# Side-chain swaps in a nanobody against transcription elongation factor 1 homolog

The target, eukaryotic transcription elongation factor 1 homolog: MGKRKSSRKPQGSKKREPLETQFTCLFCNHPKAVTCKIDTTARIGYLKCKVCGQEWSHDTDALSEPIDVYSLWIDACEEVNKEN

The starting nanobody, numbered sequentially rather than by an antibody scheme: QVQLVESGGGLVQPGGSLRLSCAASGSIGRTLLSGWYRQAPGKQRELVAHINILGITNYADSVKGRFTISRDNAKNTVYLQMNSLKPEDTAVYYCNEESLAPRPGGGGDYLGEPSWGQGTQVTVSS

Structure prediction before any mutation:
């Protein structure tokens, strides 16, 4: 039995985890904890924090990107925070 | 981009206090997270404290109860109040900020690279 050599490319995956879809959570401050996604058919963006479980959604348009969902979330959080 | 300037470091006796400042200037953006990190000789840079755009803070266990991070939005300045200083707090202290910046041509924001200051030395010694 020959020695098995991994044929996996080392990965410089330039297809790295895209930072533009993962962001710091505003409630737990963990980096890359919030993933933002857009359902382009329903025109709804949503996010979820994998650490503290925060979830949020908002309507989107055809030009929206995941970071725009994150920006809208920041706006909403600031508005609630200002009211307190 | 954003430029960060730290100040307030120096030499202090054990048990003393210092207040560090991190003044931001330059490009427009929304500061999401501001932090203080420190690096002692021969060690890796480590987190000391965060404060985010909502005012939520986190601290390293080694500084809880002694250090307080705060922000003055009108002055674009983040502070680290350091009380009950110990020799093991001796390090170069760096501030950094993570910000959203407007896209060229409009249409929203993008996540900028974190900005770092040049550091300020804190030495706690008899």
């Amino acid at each position: 039995m020959g020695k098995r050599k991994s044929s996996r490319k080392p990965q410089g995956s330039k297809k790295r985890e895209p930072l533009e879809t993962q962001f710091t959570c505003l409630f737990c401050n963990h980096p890359k904890a919030v993933t933002c996604k857009i359902d382009t058919t329903a025109r709804i963006g949503y996010l979820k924090c994998k650490v503290c479980g925060q979830e949020w959604s908002h309507d989107t348009d055809a030009l929206s990107e995941p970071i725009d969902v994150y920006s809208l979330w920041i706006d909403a959080c600031e508005e609630v925070n200002k009211e307190n | 981009q954003v430029q960060l300037v730290e100040s307030g470091g120096g030499l202090v006796q054990p048990g003393g206090s210092l207040r560090l400042s991190c003044a931001a200037s330059g490009s427009i953006g929304r500061t999401l997270l501001s932090g203080w990190y420190r690096q002692a000789p021969g060690k890796q840079r480590e987190l000391v404290a965060h404060i985010n755009i909502l005012g939520i803070t986190n601290y390293a266990d080694s500084v809880k109860g002694r250090f307080t991070i705060s922000r003055d939005n009108a002055k674009n300045t983040v502070y680290l109040q350091m009380n009950s200083l110990k020799p093991e707090d001796t390090a170069v202290y760096y501030c950094n900020e993570e910000s959203l910046a407007p896209r060229p041509g409009g249409g929203g924001d993008y996540l900028g690279e974190p900005s770092w200051g040049q550091g300020t030395q804190v030495t706690v010694s008899s």

All structures and outcomes here are computed predictions, not laboratory measurements.

## 1. L33A

The binder's L33, in CDR1, rested against target N29. Trimming it to alanine lowered predicted affinity. A33 had no lasting contact, and binder residues N52, I56 and N58 each lost an interaction with N29, so the leucine probably helped hold that loop in place.

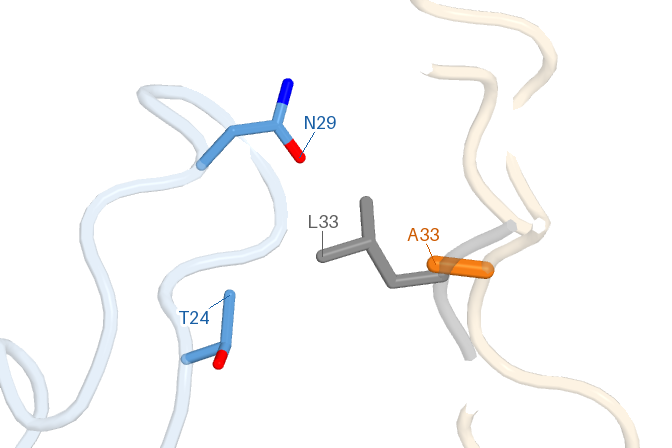
L33A near target T24 and N29, with the old side chain gray, the new one orange and target residues blue. These views use one predicted model apiece and draw its polar contacts as dashes; some don't hold up in repeat predictions, and the text doesn't count them.

## 2. L32Y and N52D

In CDR1, L32 lay against the target helix at Y70 and I74, while N52 in CDR2 hydrogen-bonded to target N29 and the backbone of L26. With both swapped, computed binding went down sharply, and no reliable pose emerged. Tyrosine may have crowded the helix, or aspartate may have failed as a hydrogen-bond donor, but the two effects could not be separated.

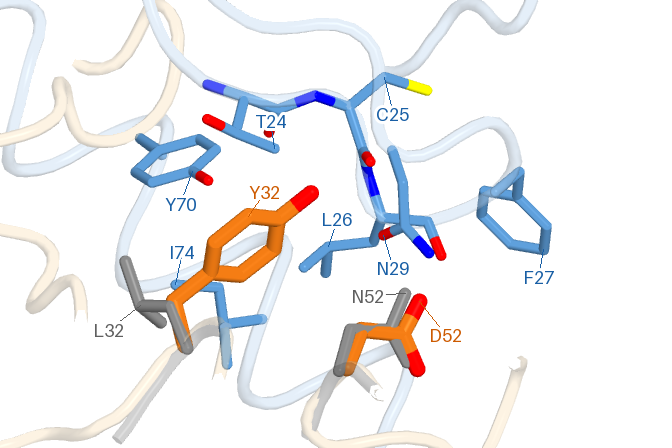
L32Y and N52D laid onto the earlier pose, near target L26, N29, Y70 and I74.

## 3. L33W and L54I

Binder L33 touched target N29, and L54 in CDR2 nestled against target L26, C77 and E78, with a backbone hydrogen bond to N81. The pair of swaps was predicted to be tolerated but brought no advantage, so the starting design stayed. W33 spread over target T24, C25 and L26 and hydrogen-bonded to N29, while I54 kept its hold on L26, C77 and N81. Both positions seemed to accept another large hydrophobic residue, with losses at binder R30 and N52 perhaps offsetting the gains.

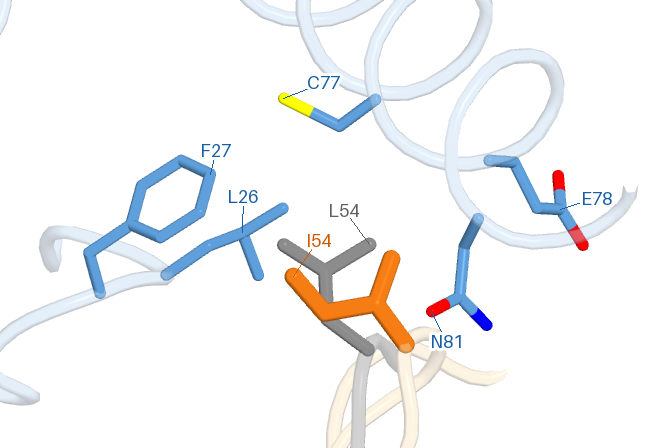
L54I among target L26, F27, C77, E78 and N81.

## 4. I56F and G107R

The binder's I56, in CDR2, leaned on target F27 and made a backbone hydrogen bond to N29, whereas G107 in CDR3 had no regular partner. Predicted affinity rose, and this variant became the running best. F56 stayed against F27, though without the backbone bond. R107 formed a salt bridge with target D61, lay along L63 and hydrogen-bonded to S64. A long cationic side chain plausibly suited that acidic loop, but this variant alone could not divide the credit.

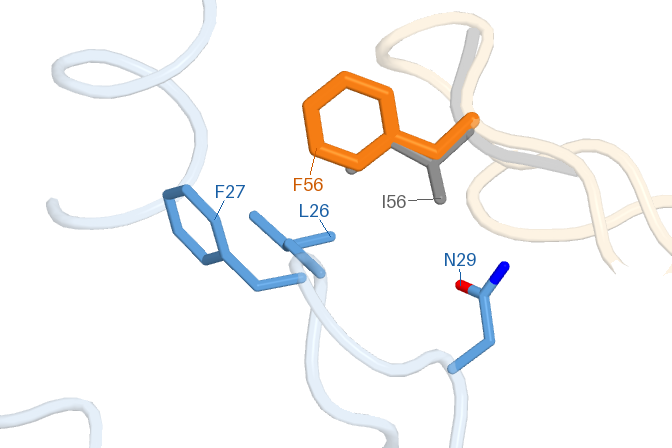
I56F beside target L26, F27 and N29.

## 5. L100F

L100, in the binder's CDR3, sat against I67 of the target helix. Phenylalanine here was expected to reduce affinity. The ring reached further, to target Y70 and I74, but binder L32 lost I74, and hydrogen bonds from binder N58 and E98 disappeared. The extra bulk probably disturbed the fit elsewhere.

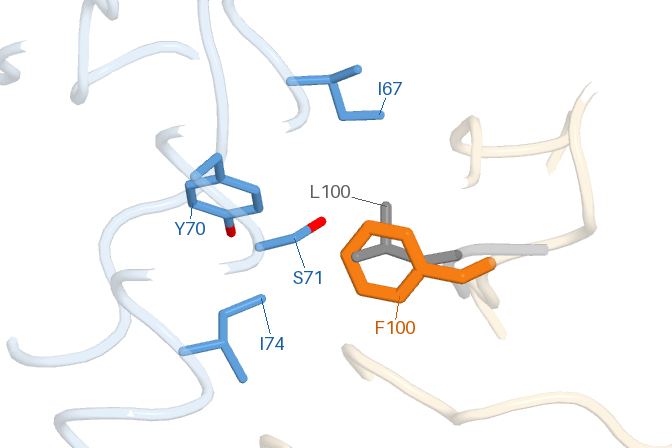
L100F against target I67, Y70, S71 and I74.

## 6. F56Y

Binder F56, which rested on target F27, became tyrosine. Computed binding held about level, and phenylalanine was retained. Y56 met F27 in the same way, and its hydroxyl apparently added nothing useful.

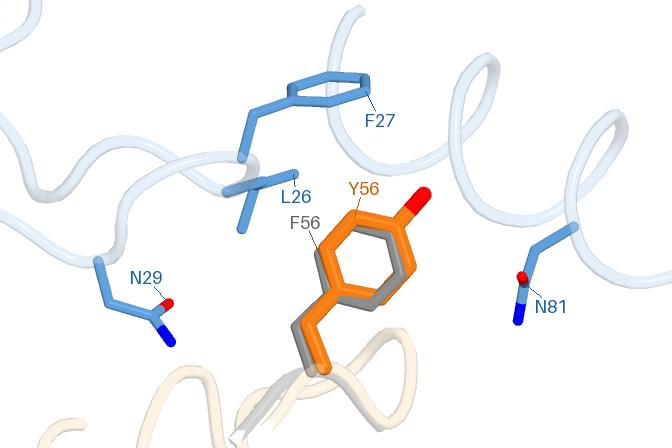
F56Y near target L26, F27, N29 and N81.

## 7. R107S

Serine replaced binder R107, which had engaged target D61, L63 and S64. Predicted affinity fell. S107 made no steady contact, presumably being too short to reach the loop. This single swap suggested that arginine supplied at least part of the predicted gain in variant 4.

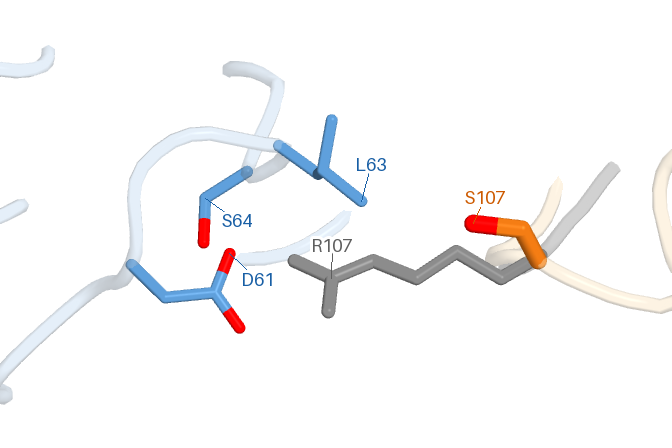
R107S opposite target D61, L63 and S64.

## 8. N52T and G108L

Binder N52 hydrogen-bonded to target L26 and N29, and G108 in CDR3 only grazed target D68. Together the swaps were predicted to be severely damaging, and the complex could not be modelled with confidence. A branched threonine may have fitted poorly, or leucine may have disrupted a CDR3 shape that needed glycine.

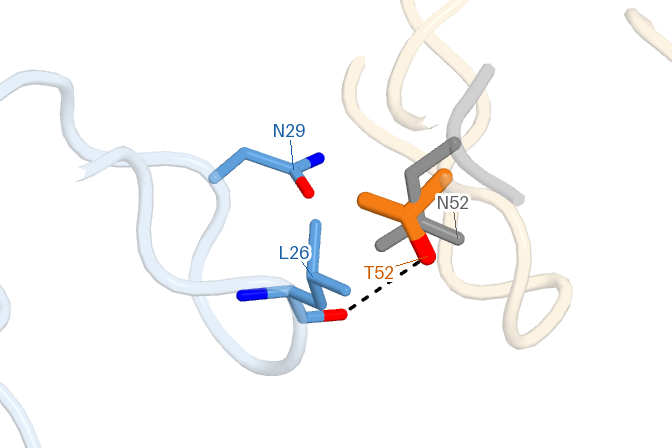
N52T beside target L26 and N29.

## 9. T57N and D109A

T57 in CDR2 brushed target N29, and D109 in CDR3 lay loosely by target I67, D68 and S71, having hydrogen-bonded to S71 in the starting design. Computed binding dropped steeply. N57 remained marginal, A109 made a backbone hydrogen bond to D68, and binder N58 lost some contact with N29. These modest shifts did not explain so large a change.

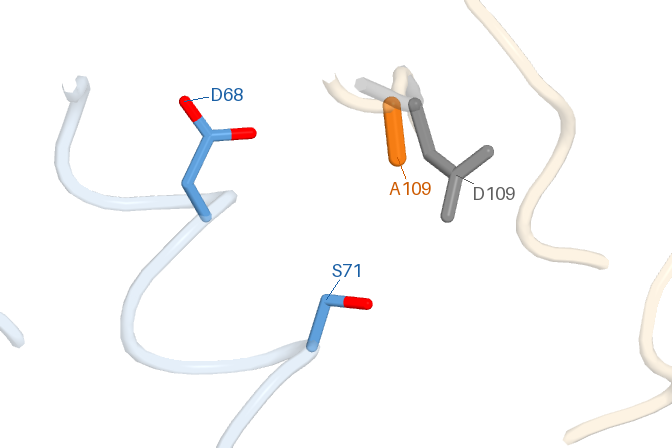
D109A near target D68 and S71.

## 10. L100K

The binder's L100, in contact with target I67, was swapped for lysine. Predicted affinity fell a long way. K100 left I67 for target S71 and I74, where it found no salt bridge. Placing an unpaired charge on this largely nonpolar helix face was the likely cost.

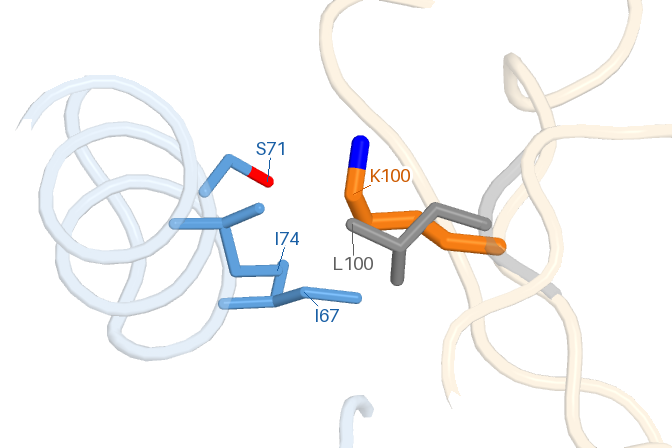
L100K near target I67, S71 and I74.

## 11. E98S and Y110W

In CDR3, E98 hydrogen-bonded to target T24, while Y110 skimmed target L19 and I67. This variant was expected to reduce affinity greatly. S98 no longer reached T24, W110 only brushed target K9 and I67, and binder N58 lost its hydrogen bond to N29. Shortening the glutamate was a plausible cause, though the tryptophan could also have contributed.

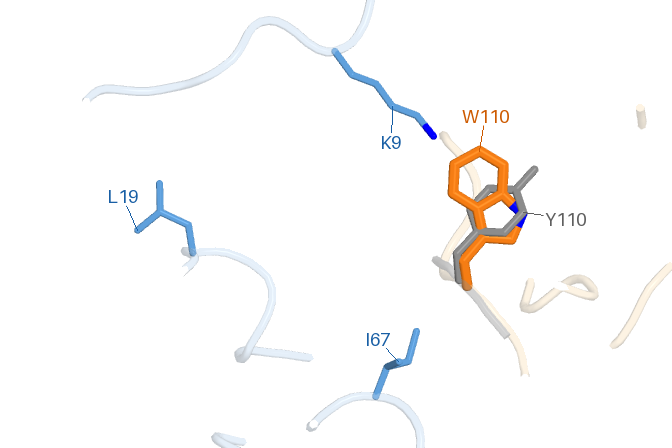
Y110W near target K9, L19 and I67.

## 12. L54E

Binder L54 was tucked among target L26, C77, E78 and N81. Glutamate in its place was predicted to be highly damaging and left no trustworthy pose. It would have put a negative charge against hydrophobic side chains and beside E78, which may explain why it fared so differently from isoleucine.

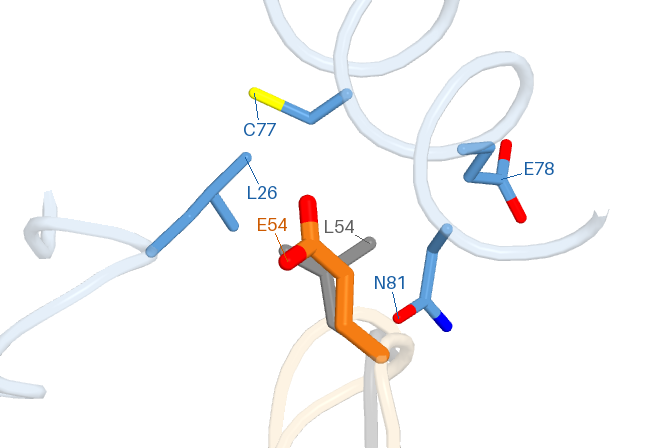
L54E laid onto the earlier pose, among target L26, C77, E78 and N81.

## 13. H50L

H50, in the binder's CDR2, made only glancing contact with target N29. With leucine there, computed binding went up, and the swap joined I56F and G107R in the running best. L50 was just as peripheral, although binder I53 gained contact with target L26 and binder L111 lost target F23. The contacts offered no clear explanation; better seating of CDR2 was one possibility.

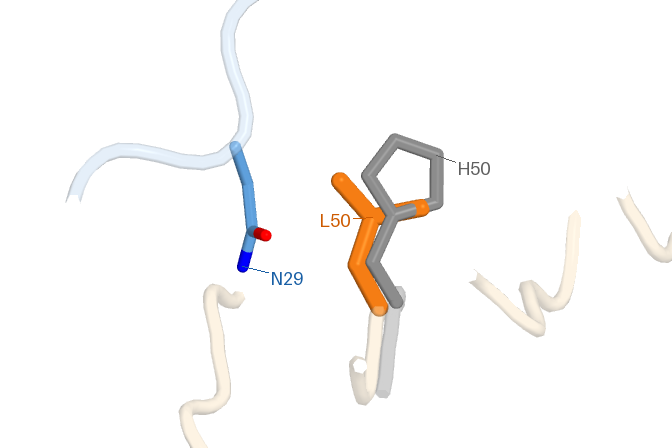
H50L near target N29.

## 14. L100I

By now binder L100 lay only lightly against target I67, S71 and I74. Isoleucine was predicted to be tolerated, with no net gain, so leucine remained. I100 sat more firmly on I67 and I74, while binder R103 switched its salt bridge from target D68 to E65. Alongside phenylalanine and lysine, this pointed to a preference for a medium-sized aliphatic residue.

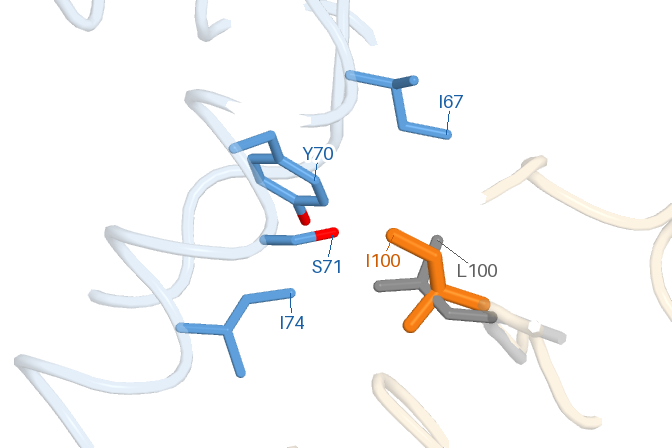
L100I against target I67, Y70, S71 and I74.

## 15. E98Q and R107G

Binder E98 hydrogen-bonded to target T24, and R107 paired with target D61 while lying on L63. Predicted affinity fell markedly. Q98 had no stable partner, and G107 merely came near target D68. Given variant 7, losing arginine probably accounted for some of the drop, while the share due to E98Q remained uncertain.

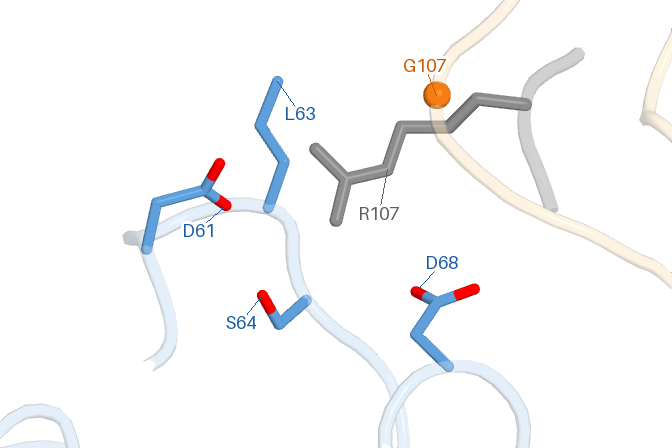
R107G near target D61, L63, S64 and D68.

## 16. N52S

Serine replaced binder N52, which hydrogen-bonded to both target N29 and the L26 backbone. Computed binding was essentially unchanged, and asparagine stayed. S52 gave up N29 but kept the backbone bond and settled against L26. The N29 bond therefore looked dispensable when a small donor still held L26.

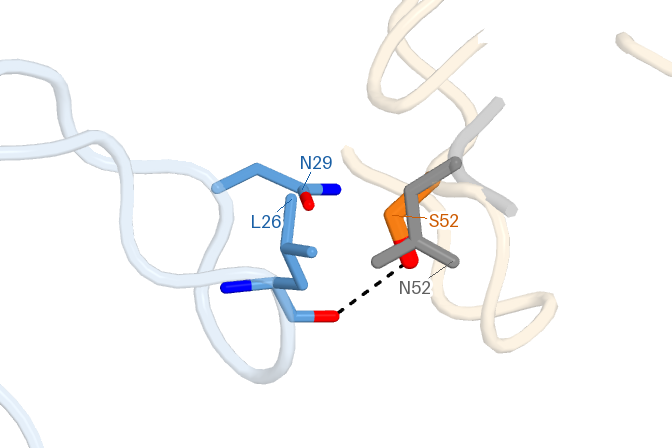
N52S beside target L26 and N29.

## 17. F56Y

Binder F56, still against target F27, was again swapped for tyrosine, now with L50 present. Predicted affinity neither rose nor fell appreciably, and the running best stood. Y56 kept F27 and added a backbone hydrogen bond to target N29, while binder R103 lost target L19. Either ring seemed to serve.

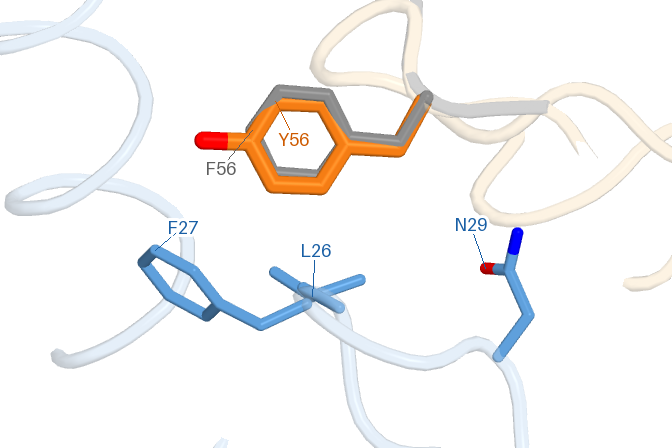
F56Y near target L26, F27 and N29.

## The overall best and what the target wants

The best design carried H50L, I56F and G107R. Its predicted affinity was far above that of the start, with moderate confidence in the modelled interface.

Final sequence: QVQLVESGGGLVQPGGSLRLSCAASGSIGRTLLSGWYRQAPGKQRELVALINILGFTNYADSVKGRFTISRDNAKNTVYLQMNSLKPEDTAVYYCNEESLAPRPGGRGDYLGEPSWGQGTQVTVSS

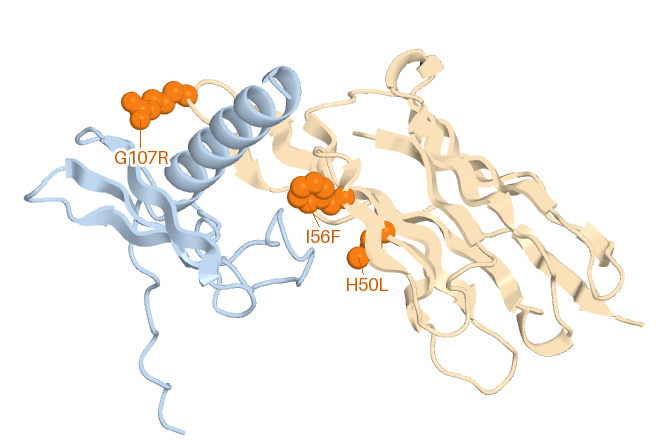
The final complex, with the target pale blue, the binder pale orange and side chains that differ from the start as orange spheres.

Around the target's T24 to N29 loop, the predictions favored a large hydrophobic residue at binder position 33, leucine or possibly isoleucine at 54, and either phenylalanine or tyrosine at 56 against F27. They also favored a small neutral donor, asparagine or serine, at 52 for the L26 backbone, and leucine over histidine at 50. Binder E98 and N58 supplied hydrogen bonds to target T24 and N29, though neither was tested alone.

Along the target helix, the predictions favored leucine or isoleucine at binder position 100, with binder L32 covering target Y70 and I74. Arginines met the acidic surroundings: binder R107 at target D61, which a single swap supported, and the untested R30 at D75 and E78 and R103 at D68.

The predictions argued against shrinking binder positions 33 or 107, placing an acid at 54, and putting lysine or phenylalanine at 100. The paired swaps in variants 2, 8, 9, 11 and 15 were also disfavored, although blame within each pair remained unsettled.